The starting design is a 94-residue minibinder that lays its first two helices against a largely helical site on a Fis family transcriptional regulator from Paraburkholderia. All structures and outcomes here come from computer prediction, and real binding may differ.

Target sequence: MAQMKQRRLSREMLLPLPVQKARALSLEYHLSLSVLAAGDGSFDQAATLLQAIWHARFLAGREDVNAEHLAAAESALDAITSRVDAGEAWTVTGAERTAIAGGLSIHDQLTAREPYHRFVAAWAQIQHLARESQETST

Starting design: DEDEEDEEDERRLRNFFFFLQLALRRPEENRDSRLARRLVRLSYRYFVSNGNGERFERRAERFFERHIAPLARAAGVDISEEEFEAALDAVIED

In silico complex, binder last:
């Protein structure tokens, strides 16, 4: 009864995502890009990729070294989805694929490096209406 | 397999509502909002063209009640299903 289980949970929150889970997530994102680039994609792959890139942006925070690469990945997804919105097929140029792959590599590095509590907080930042609405209202 | 199709539908619903929330909370001039609105439109076109509209509509309603409405209430906003559908229509017609 004197041993606190909360302390062990706090230690787990200080470690990065377990390697097996990080690899599974990375595979999901890189496979999504491959499917999209092969012309077999839909909004599912674009949505998954955009969420991954936005997650990397929030996870990186104000770290400038990654900002331009993440912005390039976002711009590629912007261009791809803009063409589809205009009635074109789901296609990806070589430059767009390279830019998105670069953003996914940054996400891989951050996921392997950052403590799990940072991983969760970044997702919370982009998923929760209450937090986003509160900050933009002021 | 039905279990695999259900998991894919659940993911599509999560993506749809994820971007809808962002589109509704930010001004159209914001780049994130513009991308989110586009993804909502593209996902809606997918659901309509797929021919699974009735099944997907029922799942979307359950997802809204389970995940979206509670988050809105916690933020001090009580959004009815009718108001949600009207907001969705506005985004799709953009």
């Amino acid at each position: 009864m004197a041993q606190m289980k909360q302390r062990r949970l706090s230690r787990e929150m200080l470690l990065p995502l377990p390697v097996q889970k990080a690899r599974a997530l990375s595979l999901e994102y890189h496979l999504s890009l491959s499917v999209l680039a092969a012309g077999d994609g839909s909004f599912d792959q674009a949505a998954t990729l955009l969420q991954a890139i936005w997650h990397a942006r929030f996870l990186a925070g104000r770290e400038d070294v990654n900002a331009e690469h993440l912005a390039a990945a976002e711009s590629a997804l912007d261009a791809i989805t803009s063409r589809v919105d205009a009635g074109e097929a789901w296609t990806v140029t070589g430059a767009e694929r390279t830019a998105i792959a670069g953003g996914l590599s940054i996400h891989d590095q951050l996921t392997a490096r950052e403590p799990y509590h940072r991983f969760v907080a970044a997702w919370a930042q982009i998923q929760h209406l209450a937090r986003e609405s509160q900050e933009t209202s002021t | 397999d039905e279990d695999e199709e259900d998991e894919e539908d659940e993911r599509r619903l999560r993506n749809f509502f994820f971007f809808l929330q962002l589109a509704l909370r930010r001004p159209e001039e914001n780049r994130d909002s513009r991308l989110a609105r586009r993804l909502v439109r593209l996902s809606y076109r997918y659901f309509v063209s797929n021919g699974n509209g009735e099944r997907f509509e029922r799942r979307a309603e359950r997802f809204f009640e389970r995940h979206i409405a509670p988050l809105a209430r916690a933020a001090g906003v009580d959004i009815s299903e009718e108001e949600f559908e009207a907001a969705l229509d506005a985004v799709i017609e953009d």

On the binder's helix 1, Phe18, Phe19 and Leu22 gather around target Trp54, while Arg12 pairs with target Asp44. Helix 2 presents arginines to target Asp78 and Asp85, and its Asp32 pairs with target Arg57. Each step makes substitutions in the best design so far, called the parent.

The first step combines R26E, R31Y and L42P, and predicted binding seems far weaker than the parent's. The model cannot place this variant reliably. The two arginines had formed salt bridges with target Glu132 and Asp78, and Leu42 had rested against target Val84 and Trp90. Lost charge pairing could be responsible, as could proline disrupting helix 2.

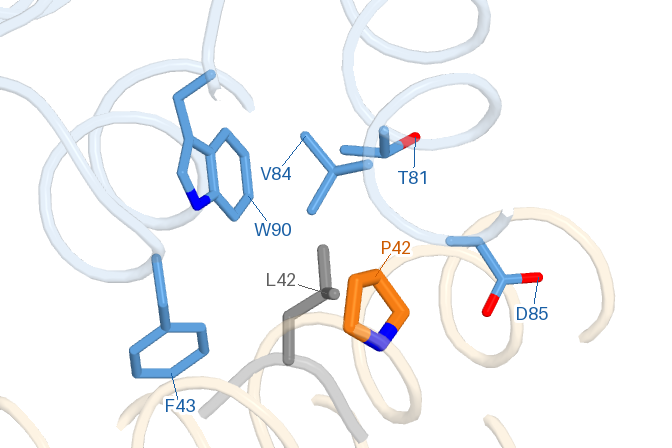
L42P near target Thr81, Val84, Asp85 and Trp90, with the old side chain gray, the new one orange and target residues blue. Here and below, any dashes link polar atoms that lie close in one sampled model; the text goes by what most predictions agree on, which may be fewer bonds.

Benchmarked against the parent, the R11N, R38S and R41K variant ranks far lower for predicted binding. No dependable pose emerges. Arg11 was peripheral, but Arg38 engaged target Asp78 and Thr81, and Arg41 paired with target Asp85. Lysine keeps the charge, whereas serine gives up both charge and reach, making R38S the likeliest culprit.

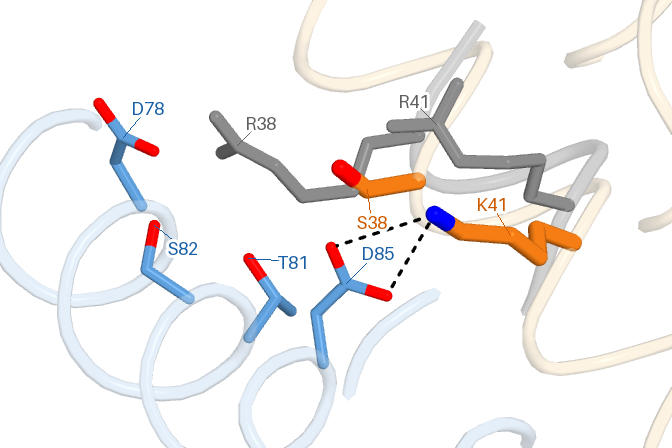
R38S and R41K beside target Asp78, Thr81, Ser82 and Asp85.

Together, R12W, D32Y and L35Y are expected to weaken binding greatly. Binder Trp12 still touches target Phe43, and both tyrosines lie against target Trp54, but the salt bridges to target Asp44 and Arg57 disappear. Aromatic bulk seems a poor replacement for those charge pairs.

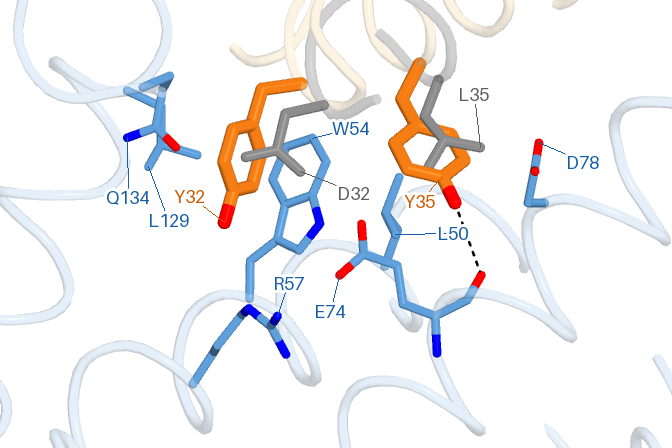
L35Y and D32Y among target Leu50, Trp54, Arg57 and Glu74.

With L22R, R31M and L35M, computed binding strength looks much lower than the parent's. The variant's position on the target is uncertain. L22R puts a charge where leucine covered target Trp54, R31M removes the partner of target Ser75 and Asp78, and L35M alters the side chain against target Leu50. Any of these could contribute.

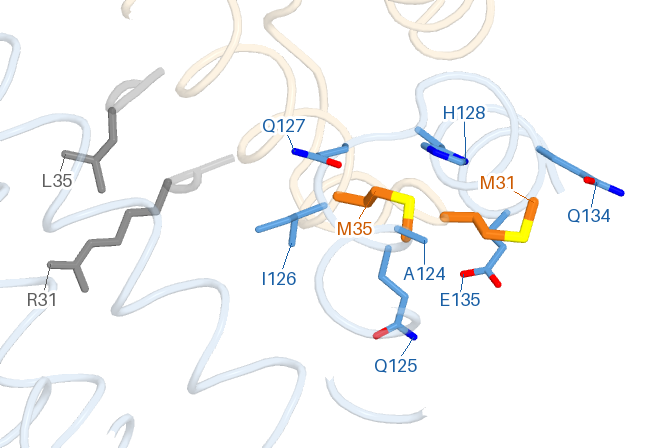
L35M and R31M, with the variant overlaid on the parent's pose and target Ala124 to His128 drawn.

Next, R31E, D32V and L39Y rank far below the parent in predicted binding. Again, no trustworthy pose appears. Glutamate at binder position 31 would face the acidic target Asp78, valine cannot pair with target Arg57, and tyrosine may crowd the space Leu39 filled against target Ala46 and Ala47.

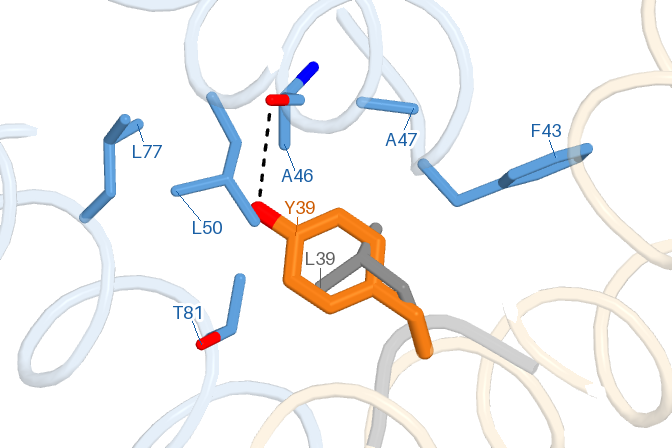
L39Y near target Ala46, Ala47 and Leu50.

The combination of N15L, L35R and A75L leaves predicted binding about as it is, so the starting design remains the parent. Binder Leu15 trades a hydrogen bond to target Gln51 for broader packing. Arg35 gives up target Leu50 and Trp54 but forms salt bridges with target Glu74 and Asp78, suggesting that this position borders both nonpolar and acidic surfaces. Binder position 75 stays off the interface.

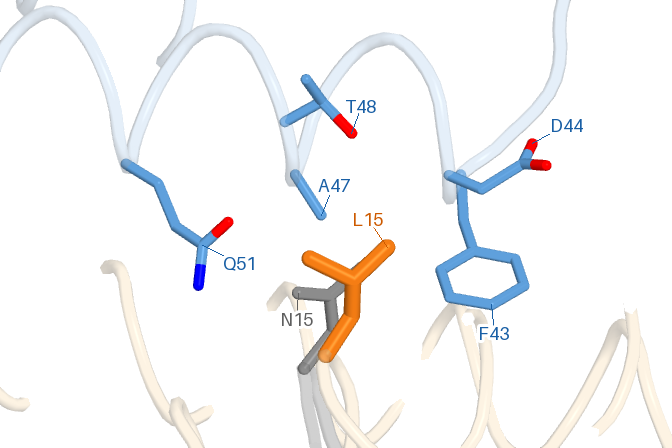
N15L beside target Asp44, Ala47 and Gln51.

For N15L with Q21M and D78E, modelled binding seems stronger than the parent's, and all three substitutions carry forward. Binder Leu15 lies against target Asp44 and Ala47, and Leu39 picks up target Leu50. Neither Met21 nor the binder's Glu78 makes a steady contact. Better nonpolar packing is plausible, but N15L also featured in the level result, so it cannot take sole credit.

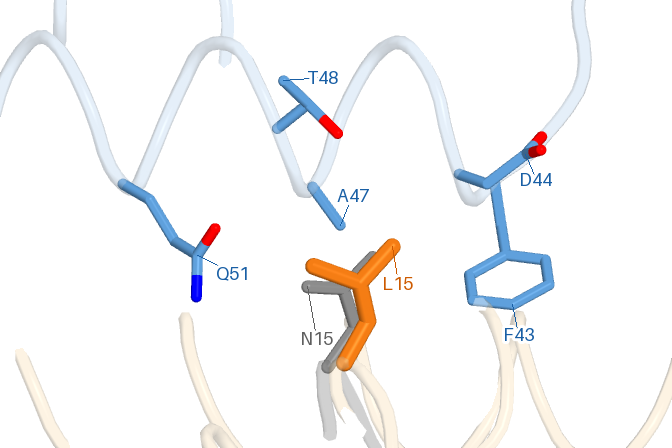
N15L with target Phe43, Asp44, Ala47 and Gln51.

Set against this new parent, R12L, F18L and S43A rank lower for expected binding. Binder Leu12 keeps its packing but cannot form the salt bridge to target Asp44. The smaller Leu18 holds target Ile126 while losing Gln51 and Gln127, and Ala43 still touches target Phe43. The lost charge and the lost ring may both matter.

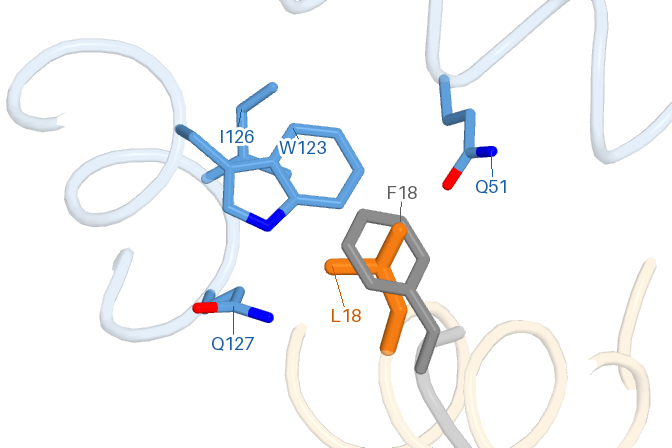
F18L near target Gln51, Ile126 and Gln127.

The predicted effect of R25H, R38T and L42I is to weaken binding. Binder His25 only grazes the target, as arginine did, and Ile42 keeps the neighbours leucine had. Thr38 still meets target Thr81 and Asp85 but no longer bonds to Asp78 or Thr81. Like the earlier serine, it probably lacks the length and charge this acidic stretch favors.

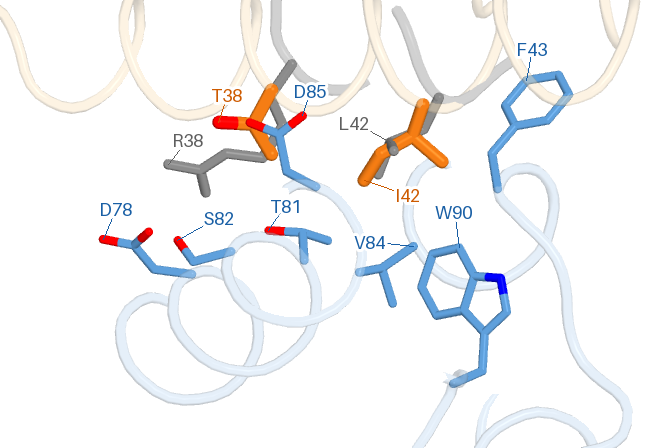
L42I and R38T facing target Asp78, Thr81, Asp85 and Trp90.

When L42I comes with R11H and R25N, predicted binding appears stronger, and this variant becomes the parent. Binder Asn25 hydrogen-bonds to the backbone of target Ala130 and lies against Arg131 and Glu132. Binder Phe18, Met21 and Leu22 also close in on target Ala130. Ile42 keeps the same partners, while His11 drops a salt bridge that Arg11 had made with target Asp44. The closer fit of helix 1 probably outweighs that loss, though no substitution is tested alone.

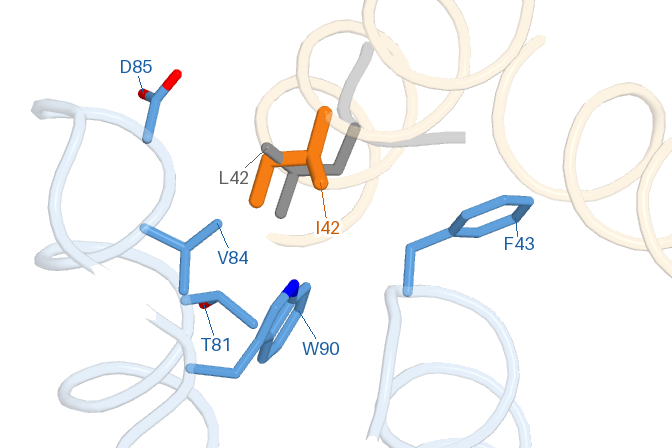
L42I against target Thr81, Val84, Asp85 and Trp90.

Compared with that parent, the R12N, H67E and L88I variant ranks much lower in computed binding. Binder positions 67 and 88 make no steady target contact, whereas Asn12 loses the salt bridge and only brushes target Phe43 and Asp44. This points to Arg12, although the distant substitutions could affect the binder's fold.

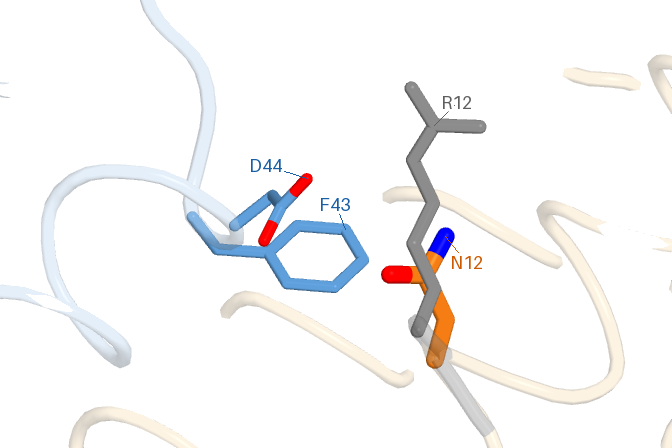
R12N beside target Phe43 and Asp44.

Introducing H11R, R26Q and V77R is expected to weaken binding. Binder Arg11 regains its salt bridge to target Asp44, and Arg77 just grazes the target. Gln26 keeps arginine's hydrogen bond to the backbone of target Leu129 but loses the one to His128, while binder Arg31 parts from target Glu74. The restored pair apparently does not compensate.

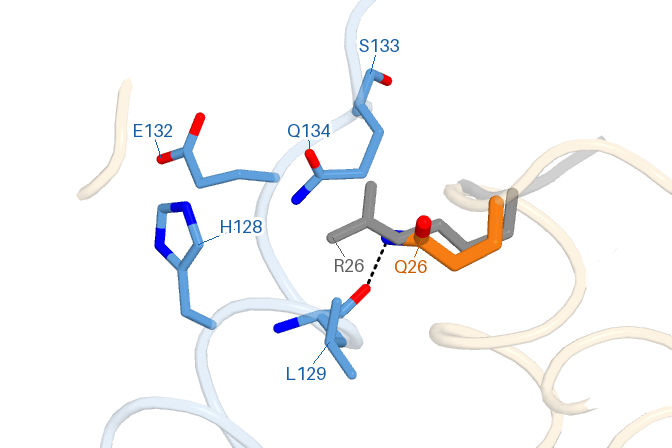
R26Q near target His128, Leu129 and Gln134.

Predicted binding strength for F19R, D32E and L35V seems far below the parent's. The model finds no convincing arrangement. Binder Phe19 had covered target Ala47, Leu50 and Trp54, a nonpolar patch ill suited to arginine. Glu32 retains its charge with a longer reach, and valine shortens the side chain that met target Leu50, so their shares are unclear.

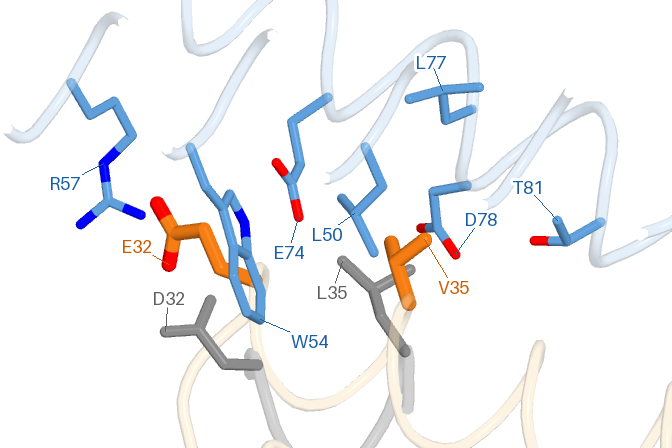
L35V and D32E among target Leu50, Trp54, Arg57 and Glu74.

Benchmarked against the parent, F18Y, M21G and L22Y rank far lower for modelled binding. Binder Tyr18 gains a hydrogen bond to the backbone of target Ile126, and both tyrosines touch target Trp54. Yet all three positions lose target Ala130, as does Asn25. Larger side chains may displace helix 1, and glycine may destabilize it.

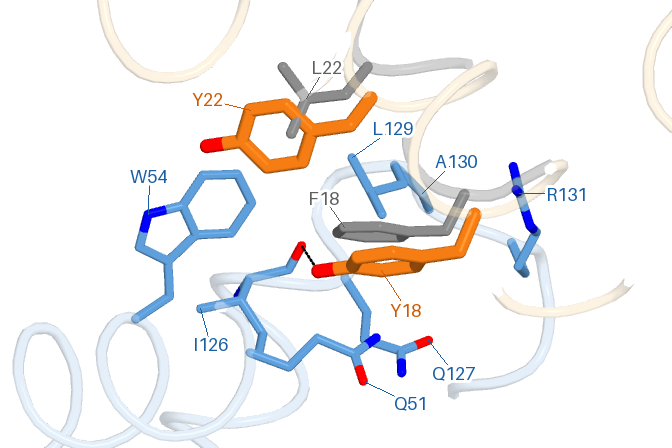
F18Y and L22Y near target Trp54, Ile126 and Ala130.

The set L22V, Y46E and V77R is predicted to weaken binding. Binder Glu46 adds hydrogen bonds to target Trp90 and the backbone of Phe43, and Arg77 pairs with target Glu132. However, the shorter Val22 no longer reaches target Trp54, and binder Phe47 leaves target Phe43. The lost packing may count for more than the new polar contacts.

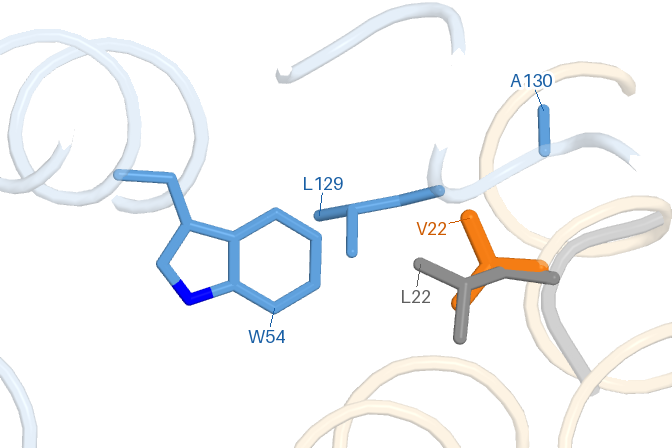
L22V with target Trp54, Leu129 and Ala130.

With L22I, N25R and S43A, expected binding looks weaker than the parent's. Binder Ile22 keeps target Trp54 but shifts from Leu129 and Ala130 toward Ile126. Arg25 loses asparagine's backbone hydrogen bond, and Ala43 stays against target Phe43. Binder Phe18 and Met21 also leave target Ala130, again suggesting that the fit there matters.

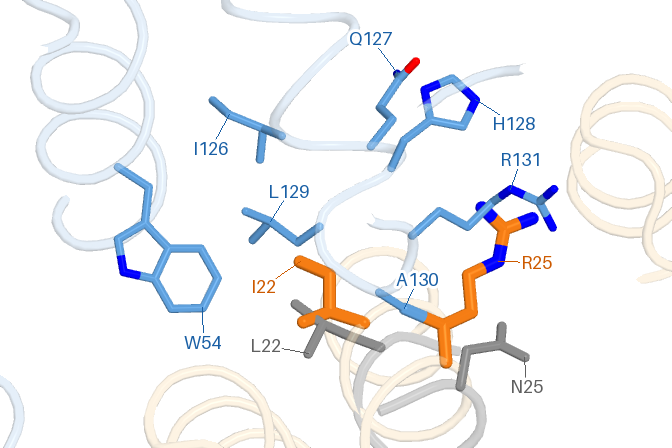
N25R and L22I near target Trp54, Ile126, Leu129 and Ala130.

Against the parent, the F18M, D32M and I42V variant ranks much lower in predicted binding. Binder Met18 loses target Trp54 and Ala130, Met32 swaps the salt bridge to target Arg57 for nonpolar contacts, and the smaller Val42 loses target Thr81 and Trp90. The damage is probably shared between the two helices.

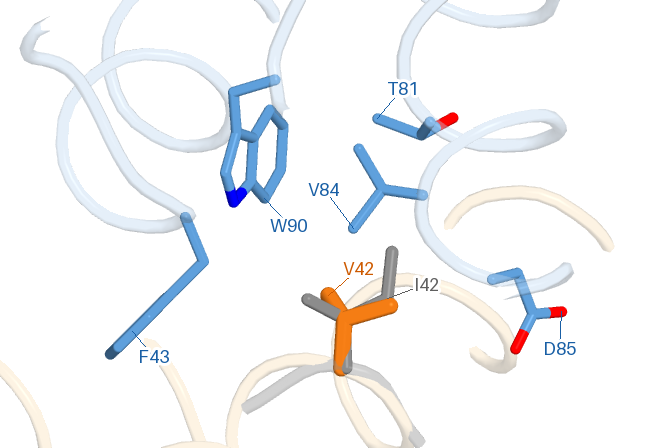
I42V facing target Thr81, Val84, Asp85 and Trp90.

Combining R12F, P27S and D32N weakens computed binding sharply. Binder Phe12 keeps target Phe43 but loses Asp44, and position 27 stays out of contact. Asn32 hydrogen-bonds to target Trp54 and Arg57, but being neutral it cannot form a salt bridge. Losing both charge pairs, along with contacts at target Ala130, plausibly explains the drop.

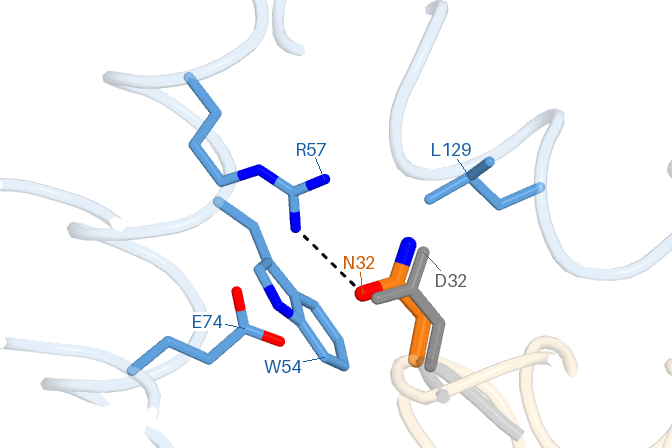
D32N among target Trp54, Arg57, Glu74 and Leu129.

The best design overall carries N15L, Q21M and D78E together with R11H, R25N and L42I. It is predicted to bind more strongly than the starting design, and its interface is modelled with confidence.

Final design: DEDEEDEEDEHRLRLFFFFLMLALNRPEENRDSRLARRLVRISYRYFVSNGNGERFERRAERFFERHIAPLARAAGVEISEEEFEAALDAVIED

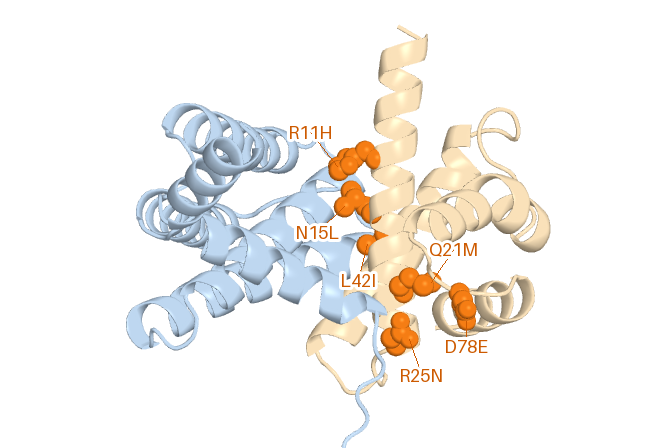
The final complex, with the target pale blue, the binder pale orange and side chains that differ from the start shown as orange spheres.

For this target, the predictions favor a nonpolar centre flanked by matched charges, though each preference is inferred from grouped substitutions. Binder Phe18, Phe19 and Leu22 cover target Trp54 and its surroundings, supported by Leu15 and Leu39 at target Ala47 and by leucine or isoleucine at position 42 against target Trp90. Binder Tyr46 and Phe47 rest on target Phe43. Met21 sits against target Ala130, while Asn25 and Arg26 hydrogen-bond to the target's backbone along that stretch.

The favored charges are binder Arg12 for target Asp44, Asp32 for target Arg57, and arginines at 31, 38, 41 and 45 along the acidic run of target Glu74, Asp78 and Asp85. Position 35 may accept arginine as well as leucine. The predictions argue against replacing Arg12 or Asp32, shortening Arg38, placing proline in helix 2, and resizing or charging the side chains at binder positions 18, 19 and 22.